# Mutating a nanobody against the addiction module toxin RelE

Target, bacterial RelE: MAWKVEYKQGVLKDVSGLDRQVQRRLKKFIEELSQQDDPRLKGKALRGAERLWRYRVDDYRIVCEILDQTITIYVIRIGHRKDIYL

Starting nanobody: QVQLQESGGGLVQAGGSLRLSCAASGSVSSIIAMGWYRQAPGKQREFVAISADRGNNYAGSVKGRFTISRDNAKNTVYLQMNSLEPEDTAVYYCNVLLVYGEYWGQGTQVTVSA

Structure prediction before any mutation:
Amino acid sequence: MAWKVEYKQGVLKDVSGLDRQVQRRLKKFIEELSQQDDPRLKGKALRGAERLWRYRVDDYRIVCEILDQTITIYVIRIGHRKDIYL
Amino acid sequence: QVQLQESGGGLVQAGGSLRLSCAASGSVSSIIAMGWYRQAPGKQREFVAISADRGNNYAGSVKGRFTISRDNAKNTVYLQMNSLEPEDTAVYYCNVLLVYGEYWGQGTQVTVSA
Repeated sequence: MAWKVEYKQGVLKDVSGLDRQVQRRLKKFIEELSQQDDPRLKGKALRGAERLWRYRVDDYRIVCEILDQTITIYVIRIGHRKDIYL
Repeated sequence: QVQLQESGGGLVQAGGSLRLSCAASGSVSSIIAMGWYRQAPGKQREFVAISADRGNNYAGSVKGRFTISRDNAKNTVYLQMNSLEPEDTAVYYCNVLLVYGEYWGQGTQVTVSA
């Protein structure tokens, strides 16, 4: 059963400012993630008792909350590695 | 850069309560979650609680006794600690998460006497 994907306010605007090839790869990854029985398996848990999950697409990182009760992947941030220093 | 200011620790008798605060300043727009860890002498730092956008998580040992809350306007996270036990004695550390890293507070001592 596919997981619902929701985006925190601003995430889609941030993505729209990226190169088109990058946008397509991020979209494809998130779509494929939503089709997993357990989307956690493709990612790495951040701290917090497995509340937050991080995924890699090239030099970009996607951070989500995985919400079992509503079968929802809630994307809270997409960021480039270099942006950690800004 | 993110700077963290913790407060609210102290000495309390078993059964008592304390409320910890951690205010974040600096580049706070990059923060994706805030939470608390603790470290007792001679032990590894352990997870206590985290506040994320759609919910909170707690360590099993503190569920029902501790409550995490967050004031996003002030970039401040709170930990209400009720029914404290001597085993809760530790240095409590504020932790903030970013996409590619994290920041830690200096820690605040909580001591629970029998």

The starting design lay across a sheet of RelE that included Val63, Glu65, Tyr74, Ile76 and Arg77. It also reached the target loop from Arg47 to Arg51 and the C-terminal stretch around Arg81. All three CDRs and several framework residues took part. Residues are numbered sequentially along each chain, without an antibody numbering scheme.

Every structure and binding outcome here is a computed prediction, with no affinity measurement behind it. Each round applied two nanobody mutations to the working design, the best so far, and was compared with it.

## Round 1: Ile50Phe + Asn57Arg

Predicted binding was weaker with Ile50Phe + Asn57Arg, and the pair was dropped. In CDR2, Ile50 had rested on RelE Gly48, while Asn57 had hydrogen-bonded to the backbone of RelE Gly48 and Ala49. The mutant could not be placed reliably, so crowding of this arginine-flanked loop by larger side chains, one positively charged, was only a possible cause.

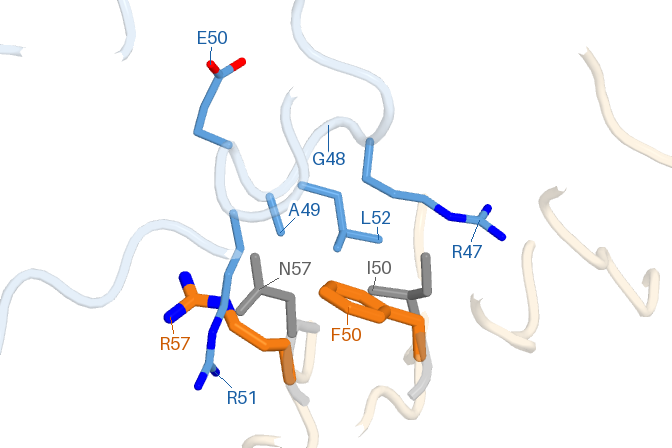
Ile50Phe and Asn57Arg beside RelE Arg47 to Leu52, with old side chains gray, new ones orange and target residues blue. Dashes in these pictures mark polar contacts in a single prediction; the text goes by what most predictions agree on, which may be fewer bonds.

## Round 2: Asn57Glu + Glu102Asp

With Asn57Glu + Glu102Asp the modelled interface improved, and both entered the working design. Glu57 hydrogen-bonded to the backbone of RelE Glu50 and Arg51, further along the loop than asparagine had. A carboxylate is a good acceptor for backbone amides, which may have offset the nearby negative charge of Glu50. In CDR3, Asp102 preserved the salt bridge to RelE Arg47, and framework Tyr37 gained a hydrogen bond to that arginine's backbone.

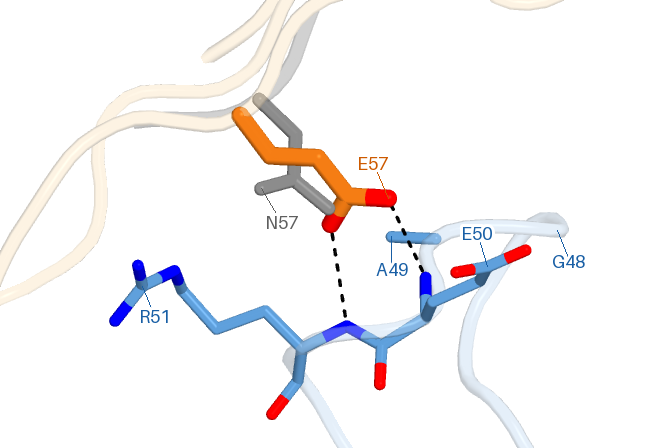
Asn57Glu with RelE Gly48, Ala49, Glu50 and Arg51.

## Round 3: Arg54Leu + Tyr100Phe

Arg54Leu + Tyr100Phe was predicted to be neutral and was not adopted. In CDR2, Leu54 gave up the salt bridge to RelE Glu6 but still lay against RelE Glu65, Leu67 and Tyr74. In CDR3, Phe100 kept most of the tyrosine's packing, though not its hydrogen bonds to the backbone of RelE Gly79 and Arg81. Packing therefore seemed more important than these polar links.

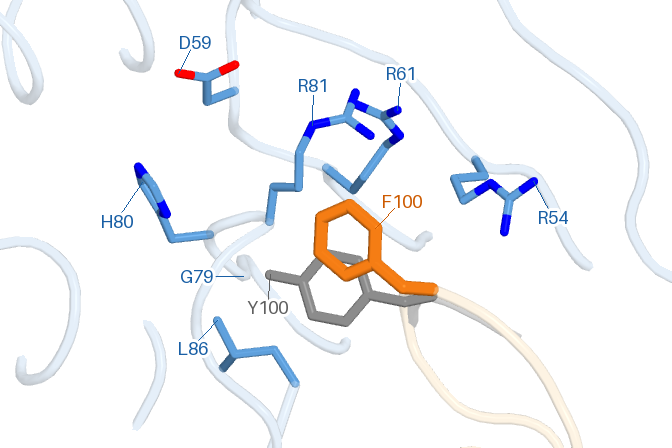
Tyr100Phe near RelE Arg61, Gly79, His80 and Arg81.

## Round 4: Ala52Glu + Glu57Asn

Computed binding went down sharply with Ala52Glu + Glu57Asn, so neither was kept. No dependable complex emerged. Ala52 of CDR2 had touched RelE Leu52 and Glu65, so a glutamate there would probably have faced another acid. The return to Asn57 also removed the glutamate that had bonded to the backbone of RelE Glu50 and Arg51.

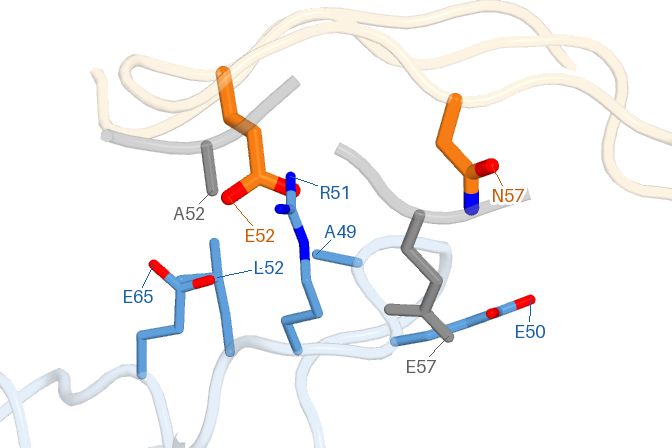
Ala52Glu and Glu57Asn with RelE Ala49 to Leu52 and Glu65.

## Round 5: Ser30Gly + Arg54Tyr

Ser30Gly + Arg54Tyr was inferior by the score and was set aside. CDR1 position 30 only grazed RelE Arg77, before and after. Tyr54 lay against RelE Arg51, Leu52 and Glu65, losing the arginine's contacts with Glu6, Leu67 and Tyr74 and its backbone hydrogen bond to Glu65. Since leucine had been tolerated without the salt bridge, the lost packing and backbone bond were likelier costs.

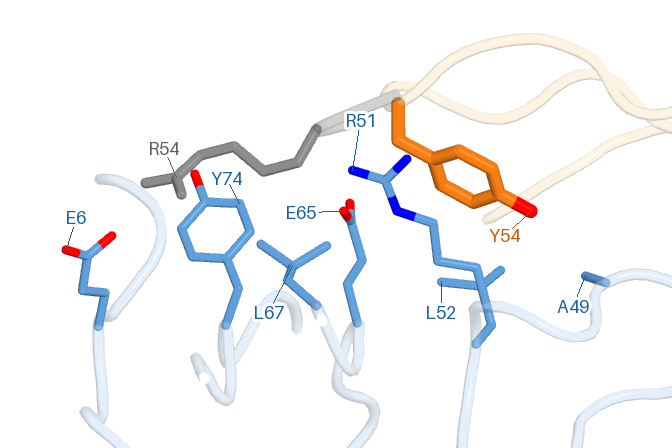
Arg54Tyr among RelE Glu6, Arg51, Leu52, Glu65, Leu67 and Tyr74.

## Round 6: Ser27Tyr + Ala52His

The modelled interface deteriorated greatly with Ser27Tyr + Ala52His, and the working design stood. In CDR1, Tyr27 turned a faint contact with RelE Leu86 into packing and a hydrogen bond to its backbone. His52, however, touched RelE Leu52 without Glu65, and nanobody Ser29 and Ile32 lost contacts with RelE Arg77 and Ile76, respectively. A rigid ring at 52 may have disturbed the fit against the sheet.

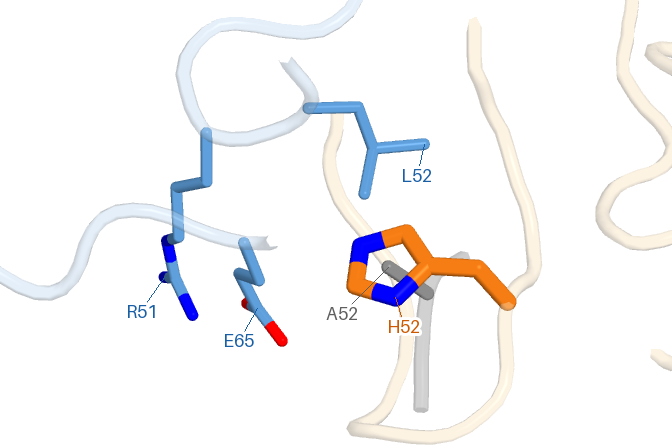
Ala52His beside RelE Arg51, Leu52 and Glu65.

## Round 7: Asp53Val + Tyr100Leu

Asp53Val + Tyr100Leu was predicted to be strongly deleterious and was discarded. The binding mode became uncertain, leaving only the old contacts as a guide. Asp53 of CDR2 had formed a salt bridge with RelE Lys8 and a hydrogen bond with RelE Tyr74, which valine's side chain could not supply. Leu100 removed an aromatic ring that had packed between RelE Arg61 and the C-terminal stretch.

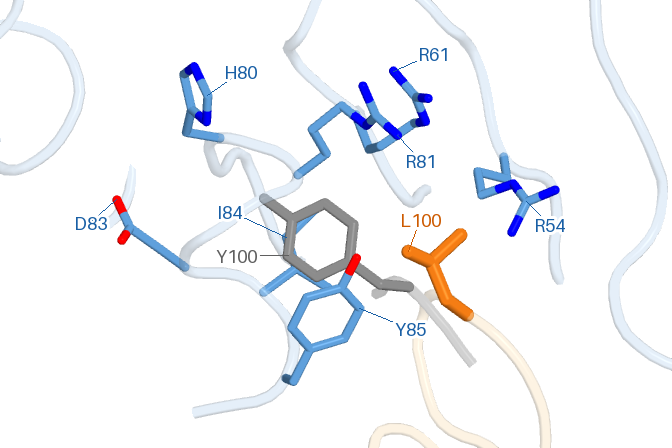
Tyr100Leu near RelE Arg61, His80, Arg81 and Ile84.

## Round 8: Asp53Ala + Tyr100Phe

Predicted binding was much weaker for Asp53Ala + Tyr100Phe, which was also discarded. Ala53 kept the backbone hydrogen bond to RelE Glu65 and touched Ile76, but lost Lys8 and Tyr74. Phe100 retained the tyrosine's packing without its hydrogen bonds. Because Tyr100Phe had been part of a neutral pair in round 3, losing the aspartate was the more probable cause.

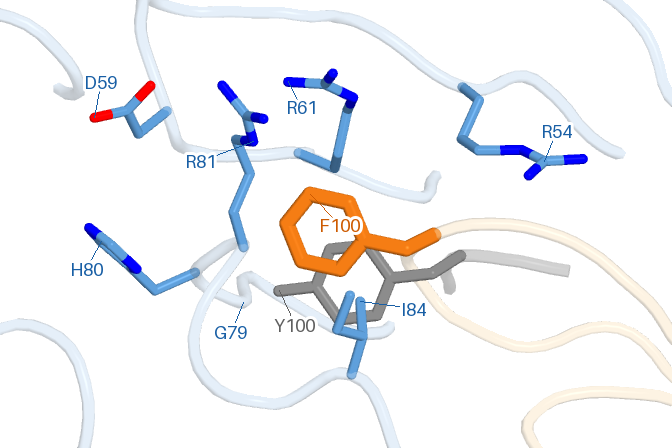
Tyr100Phe with RelE Arg61, Gly79, His80, Arg81 and Ile84.

## Round 9: Leu98Tyr + Gly101Asn

Computed binding went up with Leu98Tyr + Gly101Asn, and both were carried forward. Neither CDR3 position had made a persistent contact before. Tyr98 now packed against RelE Tyr85, plausibly because its broad ring suited an aromatic partner, while Asn101 still had no stable contact. The backbone hydrogen bond to RelE Arg77 passed from nanobody Ser29 to Ser30.

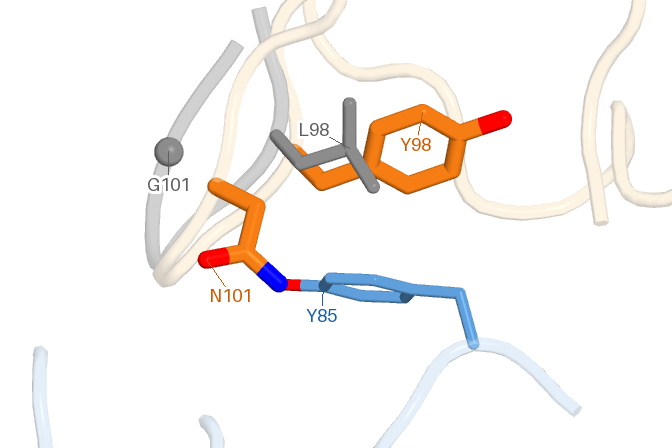
Leu98Tyr and Gly101Asn with RelE Tyr85.

## Round 10: Ala52Met + Leu97Ile

Ala52Met + Leu97Ile was superior by the score and became the working design. Met52 added RelE Arg51 to the alanine's contacts with Leu52 and Glu65. Flexible and uncharged, methionine may have filled space that suited neither glutamate nor histidine. In CDR3, Ile97 only brushed RelE Leu46, Arg47 and Leu52, whereas leucine had packed against Leu46. The two contributions could not be separated.

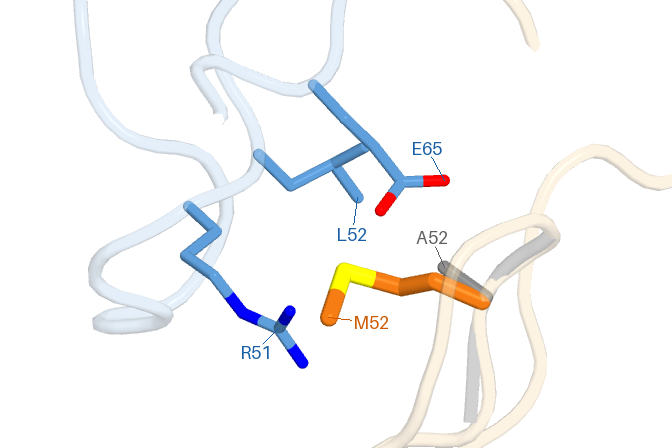
Ala52Met with RelE Arg51, Leu52 and Glu65.

## Round 11: Tyr98Leu + Asn101Gly

Under Tyr98Leu + Asn101Gly, a reversal of round 9, the modelled interface deteriorated markedly, so the working design was retained. By then Tyr98 had been touching RelE Tyr85 and Leu86, and Asn101 had reached RelE Ile84. All these contacts vanished, as did the main-chain hydrogen bond between nanobody Val99 and RelE Leu86. Together, the two residues apparently helped hold the target's tail against CDR3.

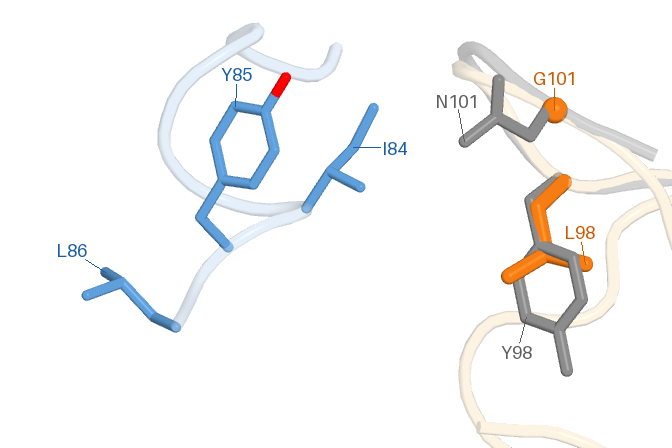
Tyr98Leu and Asn101Gly beside RelE Ile84, Tyr85 and Leu86.

## Round 12: Ile32Phe + Val99Pro

Computed binding went down steeply for Ile32Phe + Val99Pro, and the pair was rejected. In CDR1, Phe32 stayed on RelE Val63 and Ile76 but lost Arg77. In CDR3, Pro99 gained RelE Val63 but lost Arg61 and Leu86, including the main-chain hydrogen bond, perhaps because proline has no amide hydrogen. Nanobody Tyr98 also parted from RelE Tyr85.

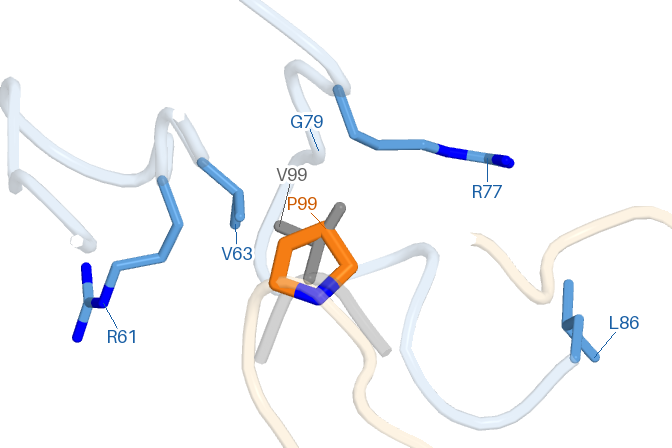
Val99Pro among RelE Arg61, Val63, Arg77, Gly79 and Leu86.

## Round 13: Asn56Ser + Asn95Asp

Asn56Ser + Asn95Asp was predicted to be deleterious and was not kept. Ser56 preserved the CDR2 backbone hydrogen bond to RelE Arg51, and Asp95, at the base of CDR3, turned a marginal contact with RelE Arg47 into a salt bridge. These contacts did not explain the result. Elsewhere, nanobody Val99 lost RelE Gly79, and Tyr100 lost a backbone hydrogen bond to the target's Arg54.

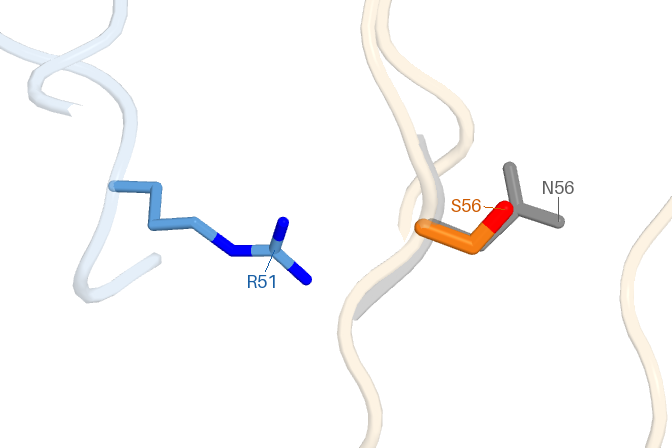
Asn56Ser beside RelE Arg51.

## Round 14: Ser30Phe + Arg54Val

Ser30Phe + Arg54Val gave weaker predicted binding, leaving the working design as it was. Phe30 packed against RelE Arg77 and Leu86 but lacked the serine's backbone hydrogen bond to Arg77. Val54 lost the salt bridge to RelE Glu6 while keeping its packing partners, much as leucine had. The cost may instead have come from nanobody Asp53, Tyr98 and Val99, which lost interactions with RelE Tyr74, Tyr85 and Leu86, respectively.

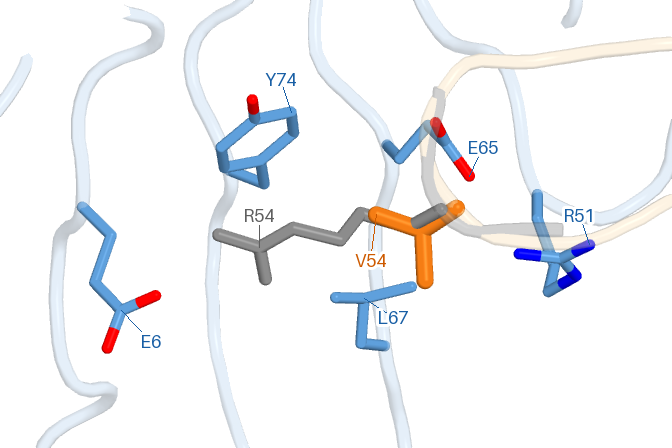
Arg54Val with RelE Glu6, Arg51, Glu65, Leu67 and Tyr74.

## Round 15: Glu57Asp + Asn95Lys

The variant carrying Glu57Asp + Asn95Lys was inferior by the score and was dropped. The shorter Asp57 bonded to the backbone of RelE Glu50 but no longer to Arg51, and lost the packing on Ala49 and Glu50. Lys95 found no lasting partner, and nanobody Asp102 lost its salt bridge to RelE Arg47. Shorter reach at 57 and added positive charge near Arg47 were both plausible causes.

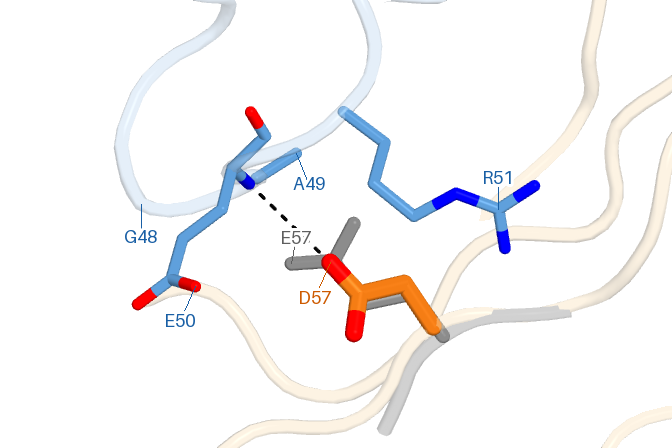
Glu57Asp along RelE Gly48 to Arg51.

## Round 16: Ile32Thr + Ala33Glu

Ile32Thr + Ala33Glu made predicted binding far weaker and was rejected. No trustworthy arrangement of the complex was found. Ile32 had covered RelE Val63, Ile76 and Arg77, and its CDR1 neighbour Ala33 had just reached RelE Leu52. A smaller polar residue and a new charge probably suited this largely nonpolar patch poorly.

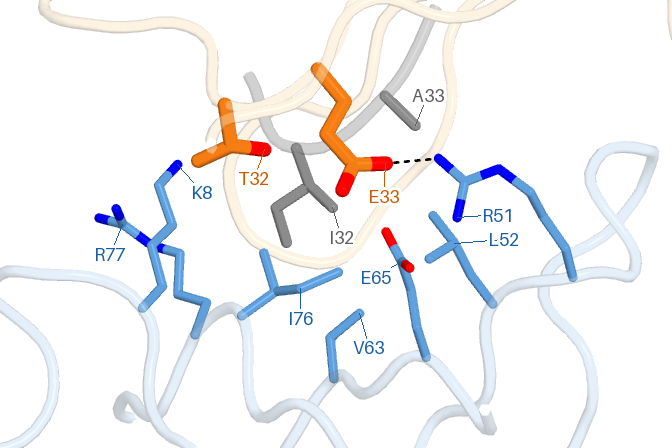
Ile32Thr and Ala33Glu near RelE Leu52, Val63, Glu65, Ile76 and Arg77.

## Round 17: Ile32Trp + Asp102Glu

Ile32Trp + Asp102Glu was predicted to be highly deleterious and was not adopted. Its position on the target was unresolved. Glu102 had formed the salt bridge to RelE Arg47 in the starting design, so suspicion fell mainly on tryptophan, which may have been too bulky for the isoleucine's place on RelE Val63, Ile76 and Arg77.

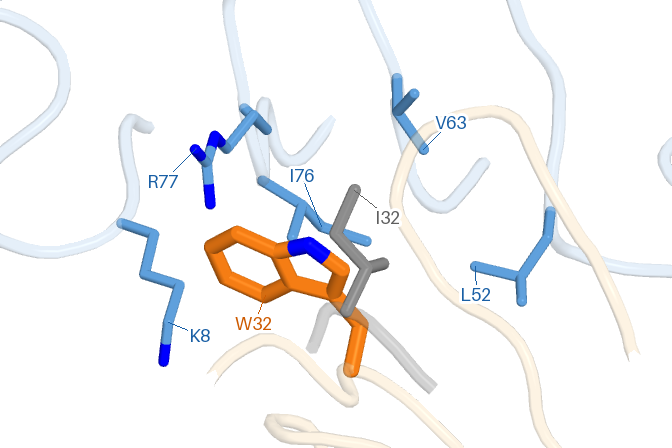
Ile32Trp with RelE Lys8, Leu52, Val63, Ile76 and Arg77.

## The final design and what RelE wanted

The best design came from round 10 and carried Ala52Met + Asn57Glu + Leu97Ile + Leu98Tyr + Gly101Asn + Glu102Asp. It was far superior to the start by the score, with a confidently predicted interface.

Final nanobody: QVQLQESGGGLVQAGGSLRLSCAASGSVSSIIAMGWYRQAPGKQREFVAISMDRGNEYAGSVKGRFTISRDNAKNTVYLQMNSLEPEDTAVYYCNVIYVYNDYWGQGTQVTVSA

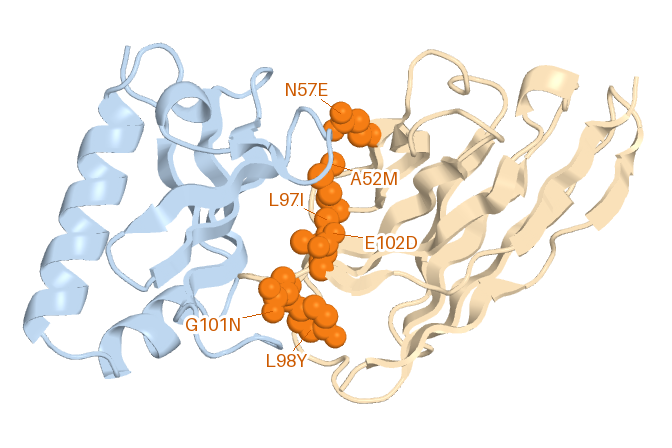
The final complex, with RelE pale blue, the nanobody pale orange and side chains that differ from the start as orange spheres.

Because mutations came in pairs, preferences at single positions remained inferences. On the sheet, the predictions favored a medium-sized nonpolar residue at nanobody position 32, with isoleucine covering RelE Val63 and Ile76. They also favored Asp53 to engage RelE Lys8 and Tyr74, and a flexible, uncharged Met52. At 54, packing on RelE Leu67 and Tyr74 seemed more valuable than the salt bridge to Glu6.

Along the RelE Arg47 to Arg51 loop, the predictions favored Glu57, long enough to bond with the backbone, and an acid at 102 facing Arg47. For the target's tail they favored nanobody Tyr98 together with Asn101, the main-chain bond from Val99 to RelE Leu86, and an aromatic ring at 100.

The predictions argued against pairs that put an aromatic or polar residue at 32, an acid or histidine at 52, a nonpolar residue at 53, proline at 99, or a charge at 95. An extra salt bridge or hydrogen bond did not rescue variants that lost established contacts elsewhere.